The target is an SDR family NAD(P)-dependent oxidoreductase from Pseudomonadota: MRLDGKRALVTGGTAGIGLAIARALAAEGAKVILSGRDLARAEAVAATLPDAEAIAADLSRPGDQVRLIEEVAERWPDLALLVNNAGMQVNLPATGLGDAGLADQMRAEVELNLTAPALLSLGLMPVLARQDEAAVVNITSGLAIVPKRTAPVYCATKAGLRNLTRSLRFRCEDAAPTVRMIDVVMSYVDTAMTAGRSGKKISADAAAADVLSGLRRGRDIVWVGKTRVLRWLDCLLPGLATRILRNS

The starting binder is a 124-residue nanobody: QVQLVESGGGLVQAGDSLTLSCAASGRTFSIFNMGWFRQHPGKEREFVASISHDGESTYYADSVKGRFTISRDDVKNMVYLQMNSLKPEDTAVYYCAAAFIFGNIRLEESFRYWGQGTQVTVSS

Folding the sequences together gives this model.
Amino acid sequence: MRLDGKRALVTGGTAGIGLAIARALAAEGAKVILSGRDLARAEAVAATLPDAEAIAADLSRPGDQVRLIEEVAERWPDLALLVNNAGMQVNLPATGLGDAGLADQMRAEVELNLTAPALLSLGLMPVLARQDEAAVVNITSGLAIVPKRTAPVYCATKAGLRNLTRSLRFRCEDAAPTVRMIDVVMSYVDTAMTAGRSGKKISADAAAADVLSGLRRGRDIVWVGKTRVLRWLDCLLPGLATRILRNS
Amino acid sequence: QVQLVESGGGLVQAGDSLTLSCAASGRTFSIFNMGWFRQHPGKEREFVASISHDGESTYYADSVKGRFTISRDDVKNMVYLQMNSLKPEDTAVYYCAAAFIFGNIRLEESFRYWGQGTQVTVSS
Repeated sequence: MRLDGKRALVTGGTAGIGLAIARALAAEGAKVILSGRDLARAEAVAATLPDAEAIAADLSRPGDQVRLIEEVAERWPDLALLVNNAGMQVNLPATGLGDAGLADQMRAEVELNLTAPALLSLGLMPVLARQDEAAVVNITSGLAIVPKRTAPVYCATKAGLRNLTRSLRFRCEDAAPTVRMIDVVMSYVDTAMTAGRSGKKISADAAAADVLSGLRRGRDIVWVGKTRVLRWLDCLLPGLATRILRNS
Repeated sequence: QVQLVESGGGLVQAGDSLTLSCAASGRTFSIFNMGWFRQHPGKEREFVASISHDGESTYYADSVKGRFTISRDDVKNMVYLQMNSLKPEDTAVYYCAAAFIFGNIRLEESFRYWGQGTQVTVSS
């Protein structure tokens, strides 16, 4: 996919890997739309980028998902790239269930990590399908392949997102052949969200470079950082992969 | 947002044909399922026909099936209702409506945006 002049929406684009992807896209001449919960913060971040605009949405809320689809379709009918990056991770303590509100947090986690990518992809498909080339990038995780014990619903949502991406790819092949569905299997990235966690991390800029390389080359699956090794480790030595990752 | 404007209503005789048109404003037409509803004097509004955003599915009320045809033109942002073999009981105000892409296009409550309506009168 050629990126110069392409309209791109990056959800969760105001921090971490989402911001790194947005910066890398803008550096390639893309016209970037940053989504975040706080409009003022999203506008401030957009002002630091060439050719960027901001839009507010809390994608854990069903009403905001629908409103975002309508607003994006109205304001940017040239949309050619959707990056479903917004996500959250609910952690349980090593034992017990932790503080009150866990059920509500897990519901929001499913909405943000799985339901929102599904509805944005399907709801914006008519816009994407009118472009001569378009893509949907779903940011998944190596935890979709080998989970960890402290984030069971997170791992489930990322596994679901991988399978959703594959199912939507079949639909695009049949009904929207100019639209590619891309699964980005992300590893630990050095961000504020992962600060203080053990294990080796890839920089957000290096992860974004891998994502852009996969976009330019038309890859169906992009393996970022250590997930290149995890892919083969889980295939060949699944017991060892489990032992390494279950307590990560 | 989408704004809807109906046209093509009027007075016709039983057995005649009539085509209703609905012009949709804005850039969002492609993400809406479209429908036609009608309201007889003193009655609640009722479903007539609907068409999916991609044009692949159409639905009709039993009272109009075989006589009415819904279609859409995504280049012109238009929805049409071709009404053949009109009967006096087809006399009503006809409304164009839009439902979001995920809405159930057989249910009135799924339709968020409405036109002002156009009168169709069928004399015997």

The site is mostly helical. Target Val66, Ile69, Ala73, Leu119, Leu122, Gly123, Pro126 and Val127 form a nonpolar surface, joined by the charged Glu70, Glu74 and Arg130 and by Pro77 in a loop. The nanobody meets it with Arg27, Thr28 and Ile31 of CDR1 and Phe100, Ile101 and Phe102 of CDR3, numbered sequentially rather than by an antibody scheme. All structures and effects on binding described here come from computation, not experiment.

The first mutant combines F100W and Y113P in CDR3, and its predicted affinity is much lower than the starting design's. Binder Phe100 lies against target Val66, Ile69 and Glu70, while binder Tyr113 only grazes Glu70. The mutant cannot be placed reliably, so any cause is an inference: tryptophan may be too bulky, or proline may distort the base of the loop.

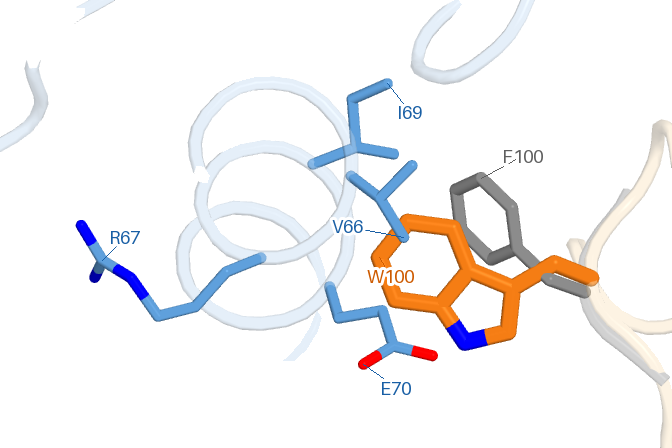
F100W is laid onto the earlier pose, with the old side chain gray, the new one orange and target Val66, Arg67, Ile69 and Glu70 blue. Only one of the repeated predictions is pictured each time, with dashes for its possible hydrogen bonds; the text counts only contacts that most of the models share.

R27N, T28R and I101L together make binding much less likely, by the model. Binder Arg27 hydrogen-bonds to target Glu74 and Arg75, Thr28 rests on target Ala73 and Glu74, and Ile101 covers target Gly123 and Pro126. Both loops change at once and no dependable complex emerges, so no single edit can be blamed.

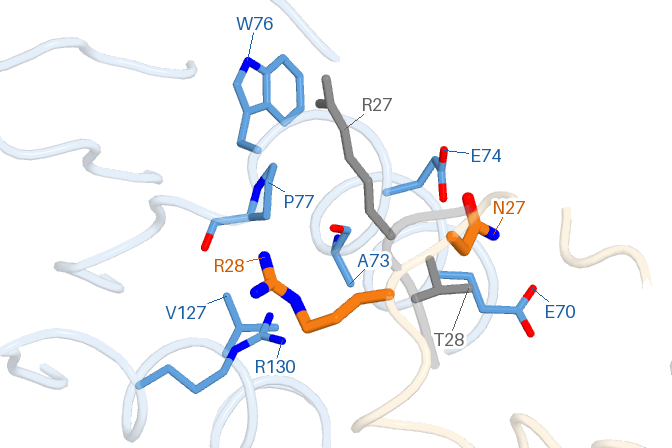
R27N and T28R are overlaid on the earlier pose near target Ala73, Glu74 and Pro77.

S30W alone lowers predicted affinity sharply. In CDR1, Ser30 just brushes target Pro126, Val127 and Arg130. A larger side chain could extend that contact, but tryptophan leaves the binding mode uncertain, suggesting that its broad, rigid ring does not fit.

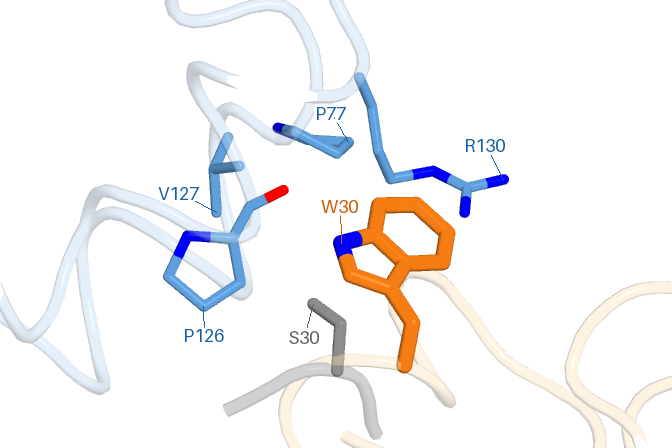
S30W is shown with target Pro77, Pro126, Val127 and Arg130.

With G26R, R27K and T28R, the nanobody is far less likely to bind, by the model. All three CDR1 positions adjoin target Glu74, Gly26 only marginally. Extra positive charge might seem to suit a glutamate, yet no convincing pose results. Perhaps the charge cannot compensate for crowding or a changed loop shape.

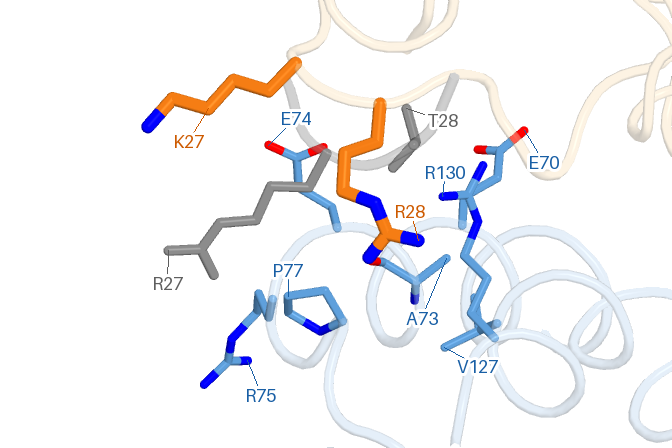
T28R and R27K appear beside target Ala73, Glu74, Arg75 and Pro77.

R27N, F102L and R112K, still made on the starting design, give much higher predicted affinity, and this mutant becomes the running best. Binder Asn27 loses arginine's hydrogen bond to the target Arg75 backbone but keeps the bonds to target Glu74 and the contact with Pro77. Binder Leu102 stays on target Leu119 and Leu122, an aliphatic match, while giving up Gly123. Position 112 in CDR3 makes no lasting contact before or after. Elsewhere, binder Phe32 and Tyr113 settle against target Glu70, so the loops may seat better overall, though no edit can be credited alone.

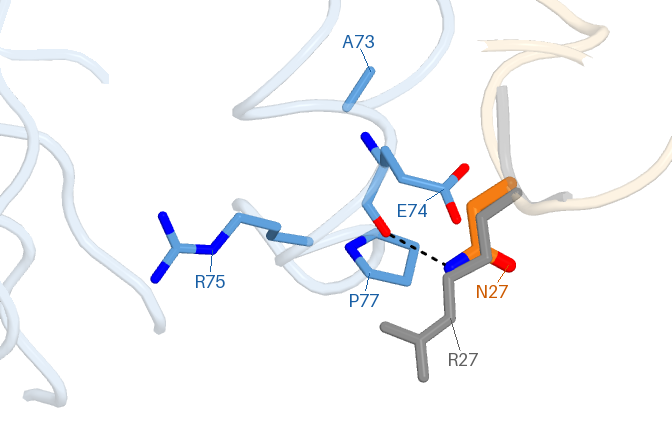
R27N is shown with target Ala73, Glu74, Arg75 and Pro77.

Adding G26Y and L102V to this new running best makes predicted affinity much lower. Binder Gly26 scarcely reaches target Glu74, whereas Leu102 leans on target Leu119 and Leu122. The mutant has no trustworthy pose. Valine may be too short for those leucines, or CDR1 may need glycine's backbone freedom.

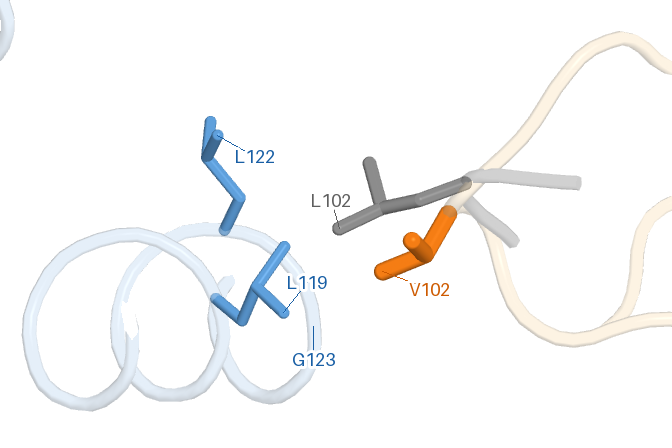
L102V is shown against target Leu119, Leu122 and Gly123.

The pair I31N and I101L is also much less likely to bind, by the model. Binder Ile31 now spans target Ile69, Glu70, Ala73 and Pro126, and Ile101 sits over target Gly123 and Pro126. The new contacts cannot be established, but asparagine would put a polar amide on a largely nonpolar patch, and leucine would shift the branching at 101.

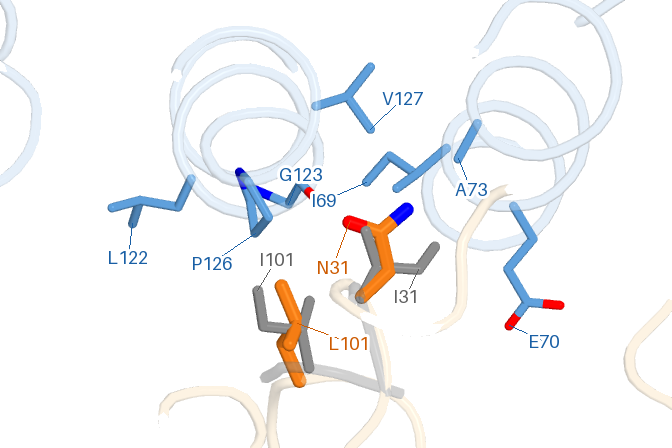
I31N and I101L are laid onto the earlier pose among target Ile69, Glu70, Ala73, Gly123 and Pro126.

Predicted affinity falls steeply with G26P, I31P and F32Y. These CDR1 edits replace the glycine near target Glu74, the isoleucine bridging target Ile69 and Pro126, and the ring on target Glu70. No clear complex forms in the model. Two prolines could force the loop out of shape, although their effect is not separated from the tyrosine's.

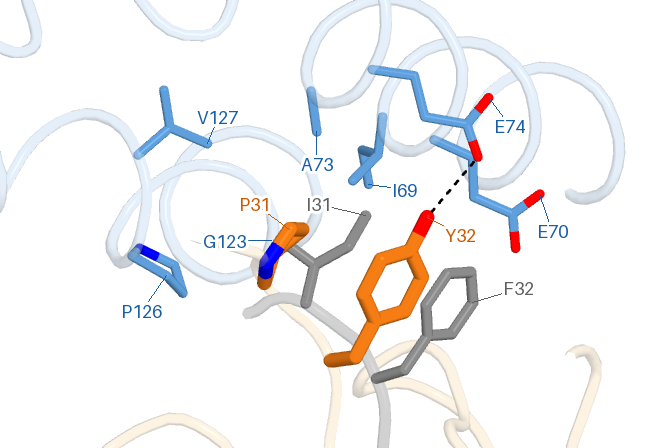
I31P and F32Y appear with target Ile69, Glu70, Ala73 and Pro126.

I31L with L102V leaves the nanobody far less likely to bind, by the model. Both edits preserve hydrophobicity, yet the fit of binder 31 against target Ile69 and Pro126, and of binder 102 against the target leucines, is no longer reliably recovered. Side-chain shape probably matters at one or both positions.

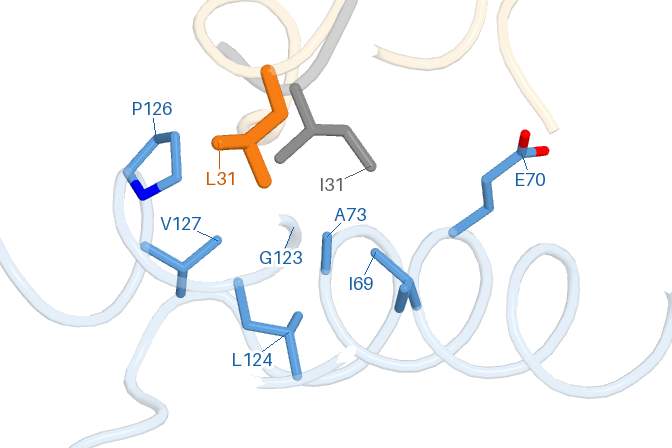
I31L is overlaid on the earlier pose beside target Ile69, Glu70, Ala73 and Pro126.

For N27L, F100P and I101V, predicted affinity is much lower. Binder Asn27 hydrogen-bonds to target Glu74, Phe100 covers target Val66 and Ile69, and Ile101 meets target Gly123 and Pro126. The mutant's placement is unresolved. Losing the polar side chain at 27, or shrinking and stiffening the nonpolar part of CDR3, could explain the loss.

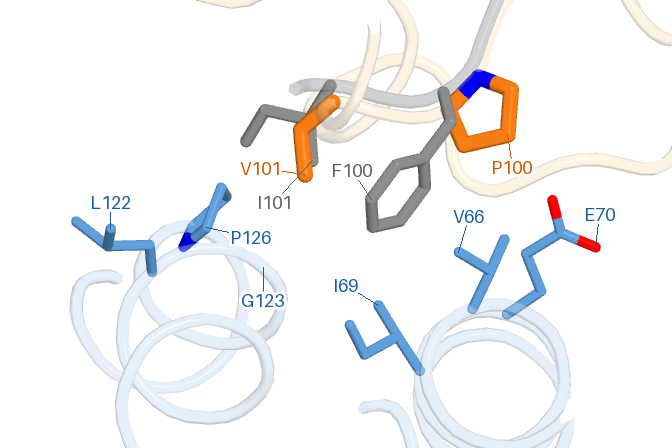
I101V and F100P are shown with target Val66, Ile69, Gly123 and Pro126.

A mutant carrying G26S, N27S and L102V is much less likely to bind, by the model. It alters the CDR1 stretch beside target Glu74 and Pro77, shortens the side chain facing target Leu119 and Leu122, and yields no credible pose. L102V recurs in losing mutants, which makes it suspect, but never appears alone.

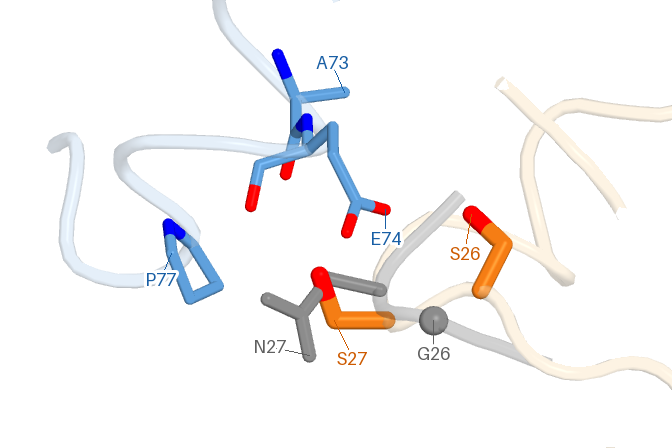
N27S and G26S are laid onto the earlier pose near target Ala73, Glu74 and Pro77.

T28K, I31G and Y113H bring a large drop in predicted affinity. Binder Thr28 fits against target Ala73 and Glu74, Ile31 bridges the nonpolar patch, and Tyr113 hydrogen-bonds to target Glu70 in the running best. The new arrangement is uncertain, but lysine may crowd the helix, glycine removes the bridging side chain, and histidine may fall short of the glutamate.

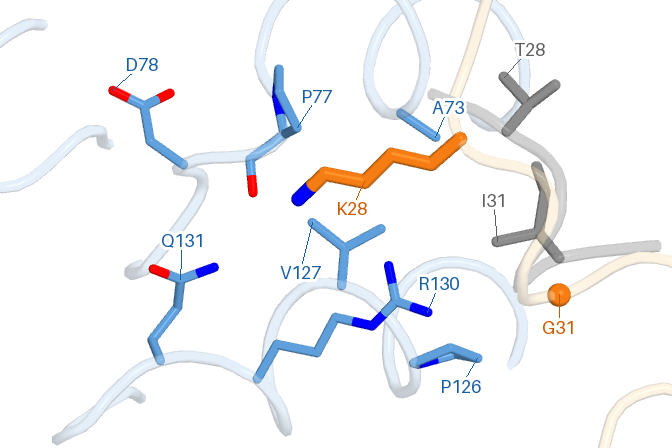
I31G and T28K are overlaid on the earlier pose with target Ala73, Pro77, Pro126 and Arg130.

By the model, T28I with L102T makes binding far less likely. Binder position 28 loses a hydroxyl beside target Ala73 and Glu74, while 102 gains one beside target Leu119 and Leu122. With no reliable structure to inspect, a mismatch of polarity or size at either position is plausible.

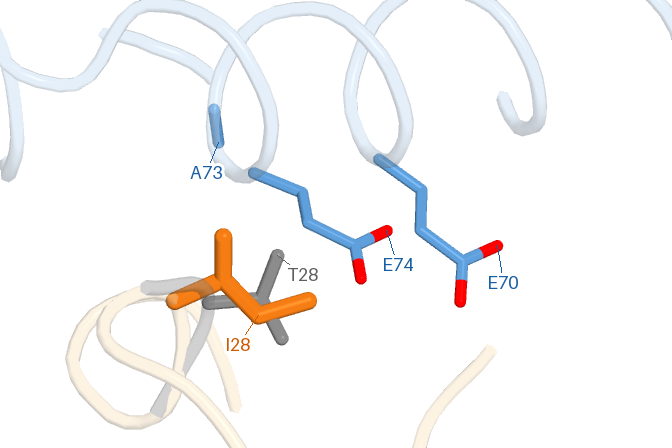
T28I is shown beside target Glu70, Ala73 and Glu74.

F32Y on its own raises predicted affinity and joins the running best. Binder Tyr32 keeps the ring contact with target Glu70 and adds a hydrogen bond to it. A hydroxyl is a good donor for a carboxylate, which likely explains the gain. The earlier loss with this edit therefore points to one or both accompanying prolines.

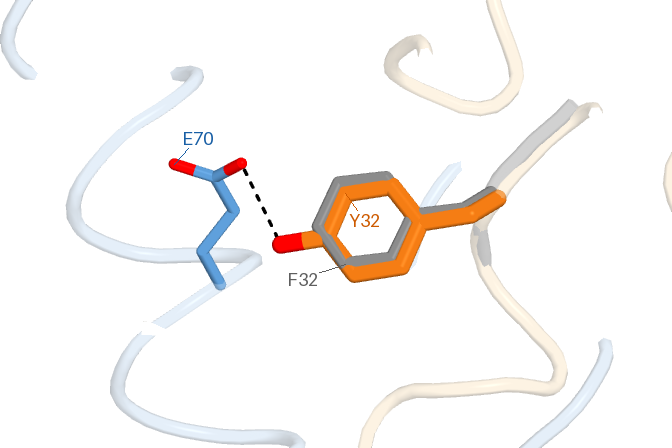
F32Y is shown with target Glu70.

With S30I and N104S added, the nanobody is more likely to bind, by the model, and both edits are carried forward. Binder Ile30 rests against target Pro126, Val127 and Arg130, which serine hardly reached, and binder framework Asp74 gains a backbone hydrogen bond with Arg130. Position 104 in CDR3 has no persistent contact either way. The contacts suggest that isoleucine fills a space too tight for tryptophan, although S30I is not tested alone.

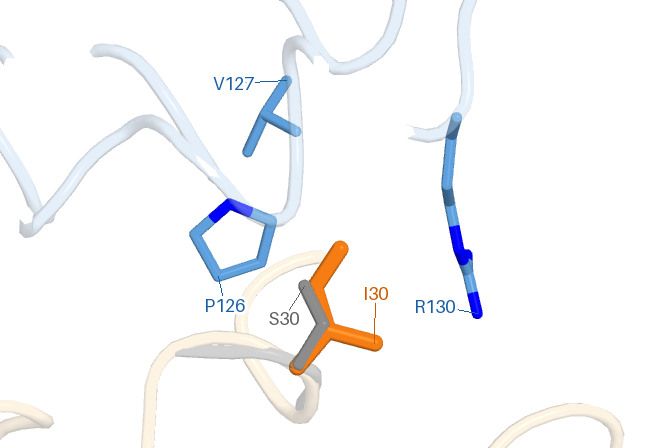
S30I appears against target Pro126, Val127 and Arg130.

I30G and L102Y send predicted affinity far below that of the running best. Glycine removes the side chain lying on target Pro126, Val127 and Arg130, and tyrosine brings a polar group toward target Leu119 and Leu122. No firm pose is found. Since phenylalanine fits at 102 in the starting model, a ring alone seems an incomplete explanation.

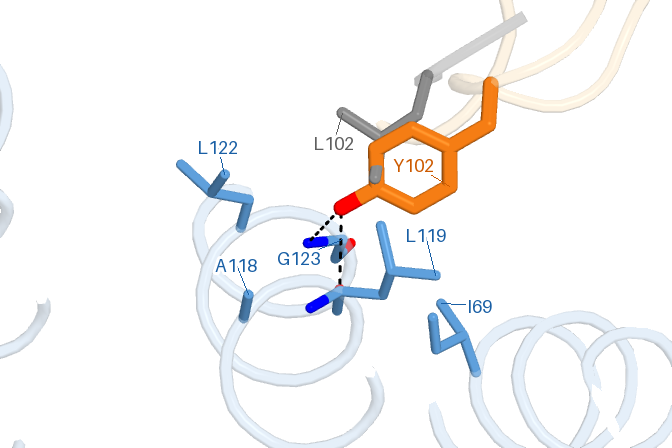
L102Y is shown with target Leu119, Leu122 and Gly123.

The best design overall carries R27N, S30I, F32Y, F102L, N104S and R112K, with a confidently modelled interface and much higher predicted affinity than the start: QVQLVESGGGLVQAGDSLTLSCAASGNTFIIYNMGWFRQHPGKEREFVASISHDGESTYYADSVKGRFTISRDDVKNMVYLQMNSLKPEDTAVYYCAAAFILGSIRLEESFKYWGQGTQVTVSS

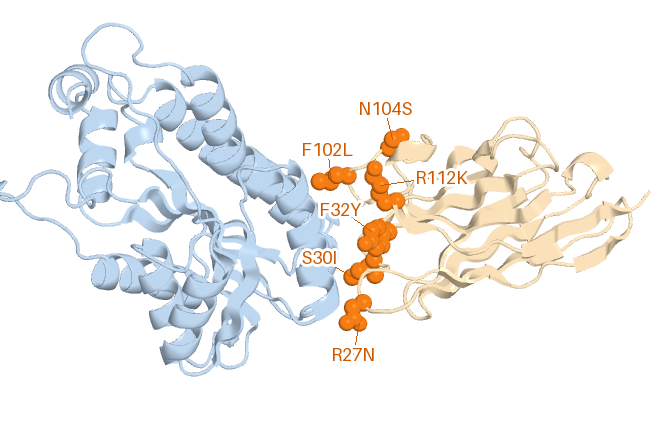
The final complex shows the target in pale blue and the binder in pale orange, with side chains that differ from the start as orange spheres.

Against this target, the predictions favor closely fitted nonpolar side chains, with hydrogen bonds to the charged residues beside them. In CDR3, that means Phe100 on target Val66 and Ile69, Ile101 on target Gly123 and Pro126, and Leu102 on target Leu119 and Leu122. In CDR1, Ile31 bridges the helices and a medium-sized aliphatic residue at 30 reaches target Val127 and Arg130. Binder Tyr32 and Tyr113 supply hydrogen bonds to target Glu70, while the compact, polar Asn27 and Thr28 sit against target Glu74.

The predictions most directly disfavor tryptophan at binder position 30. On the weaker evidence of combined edits, they also argue against replacing Gly26, placing long basic residues at 28, putting prolines in the contact loops, and shortening or adding polarity to the nonpolar side chains that carry the interface.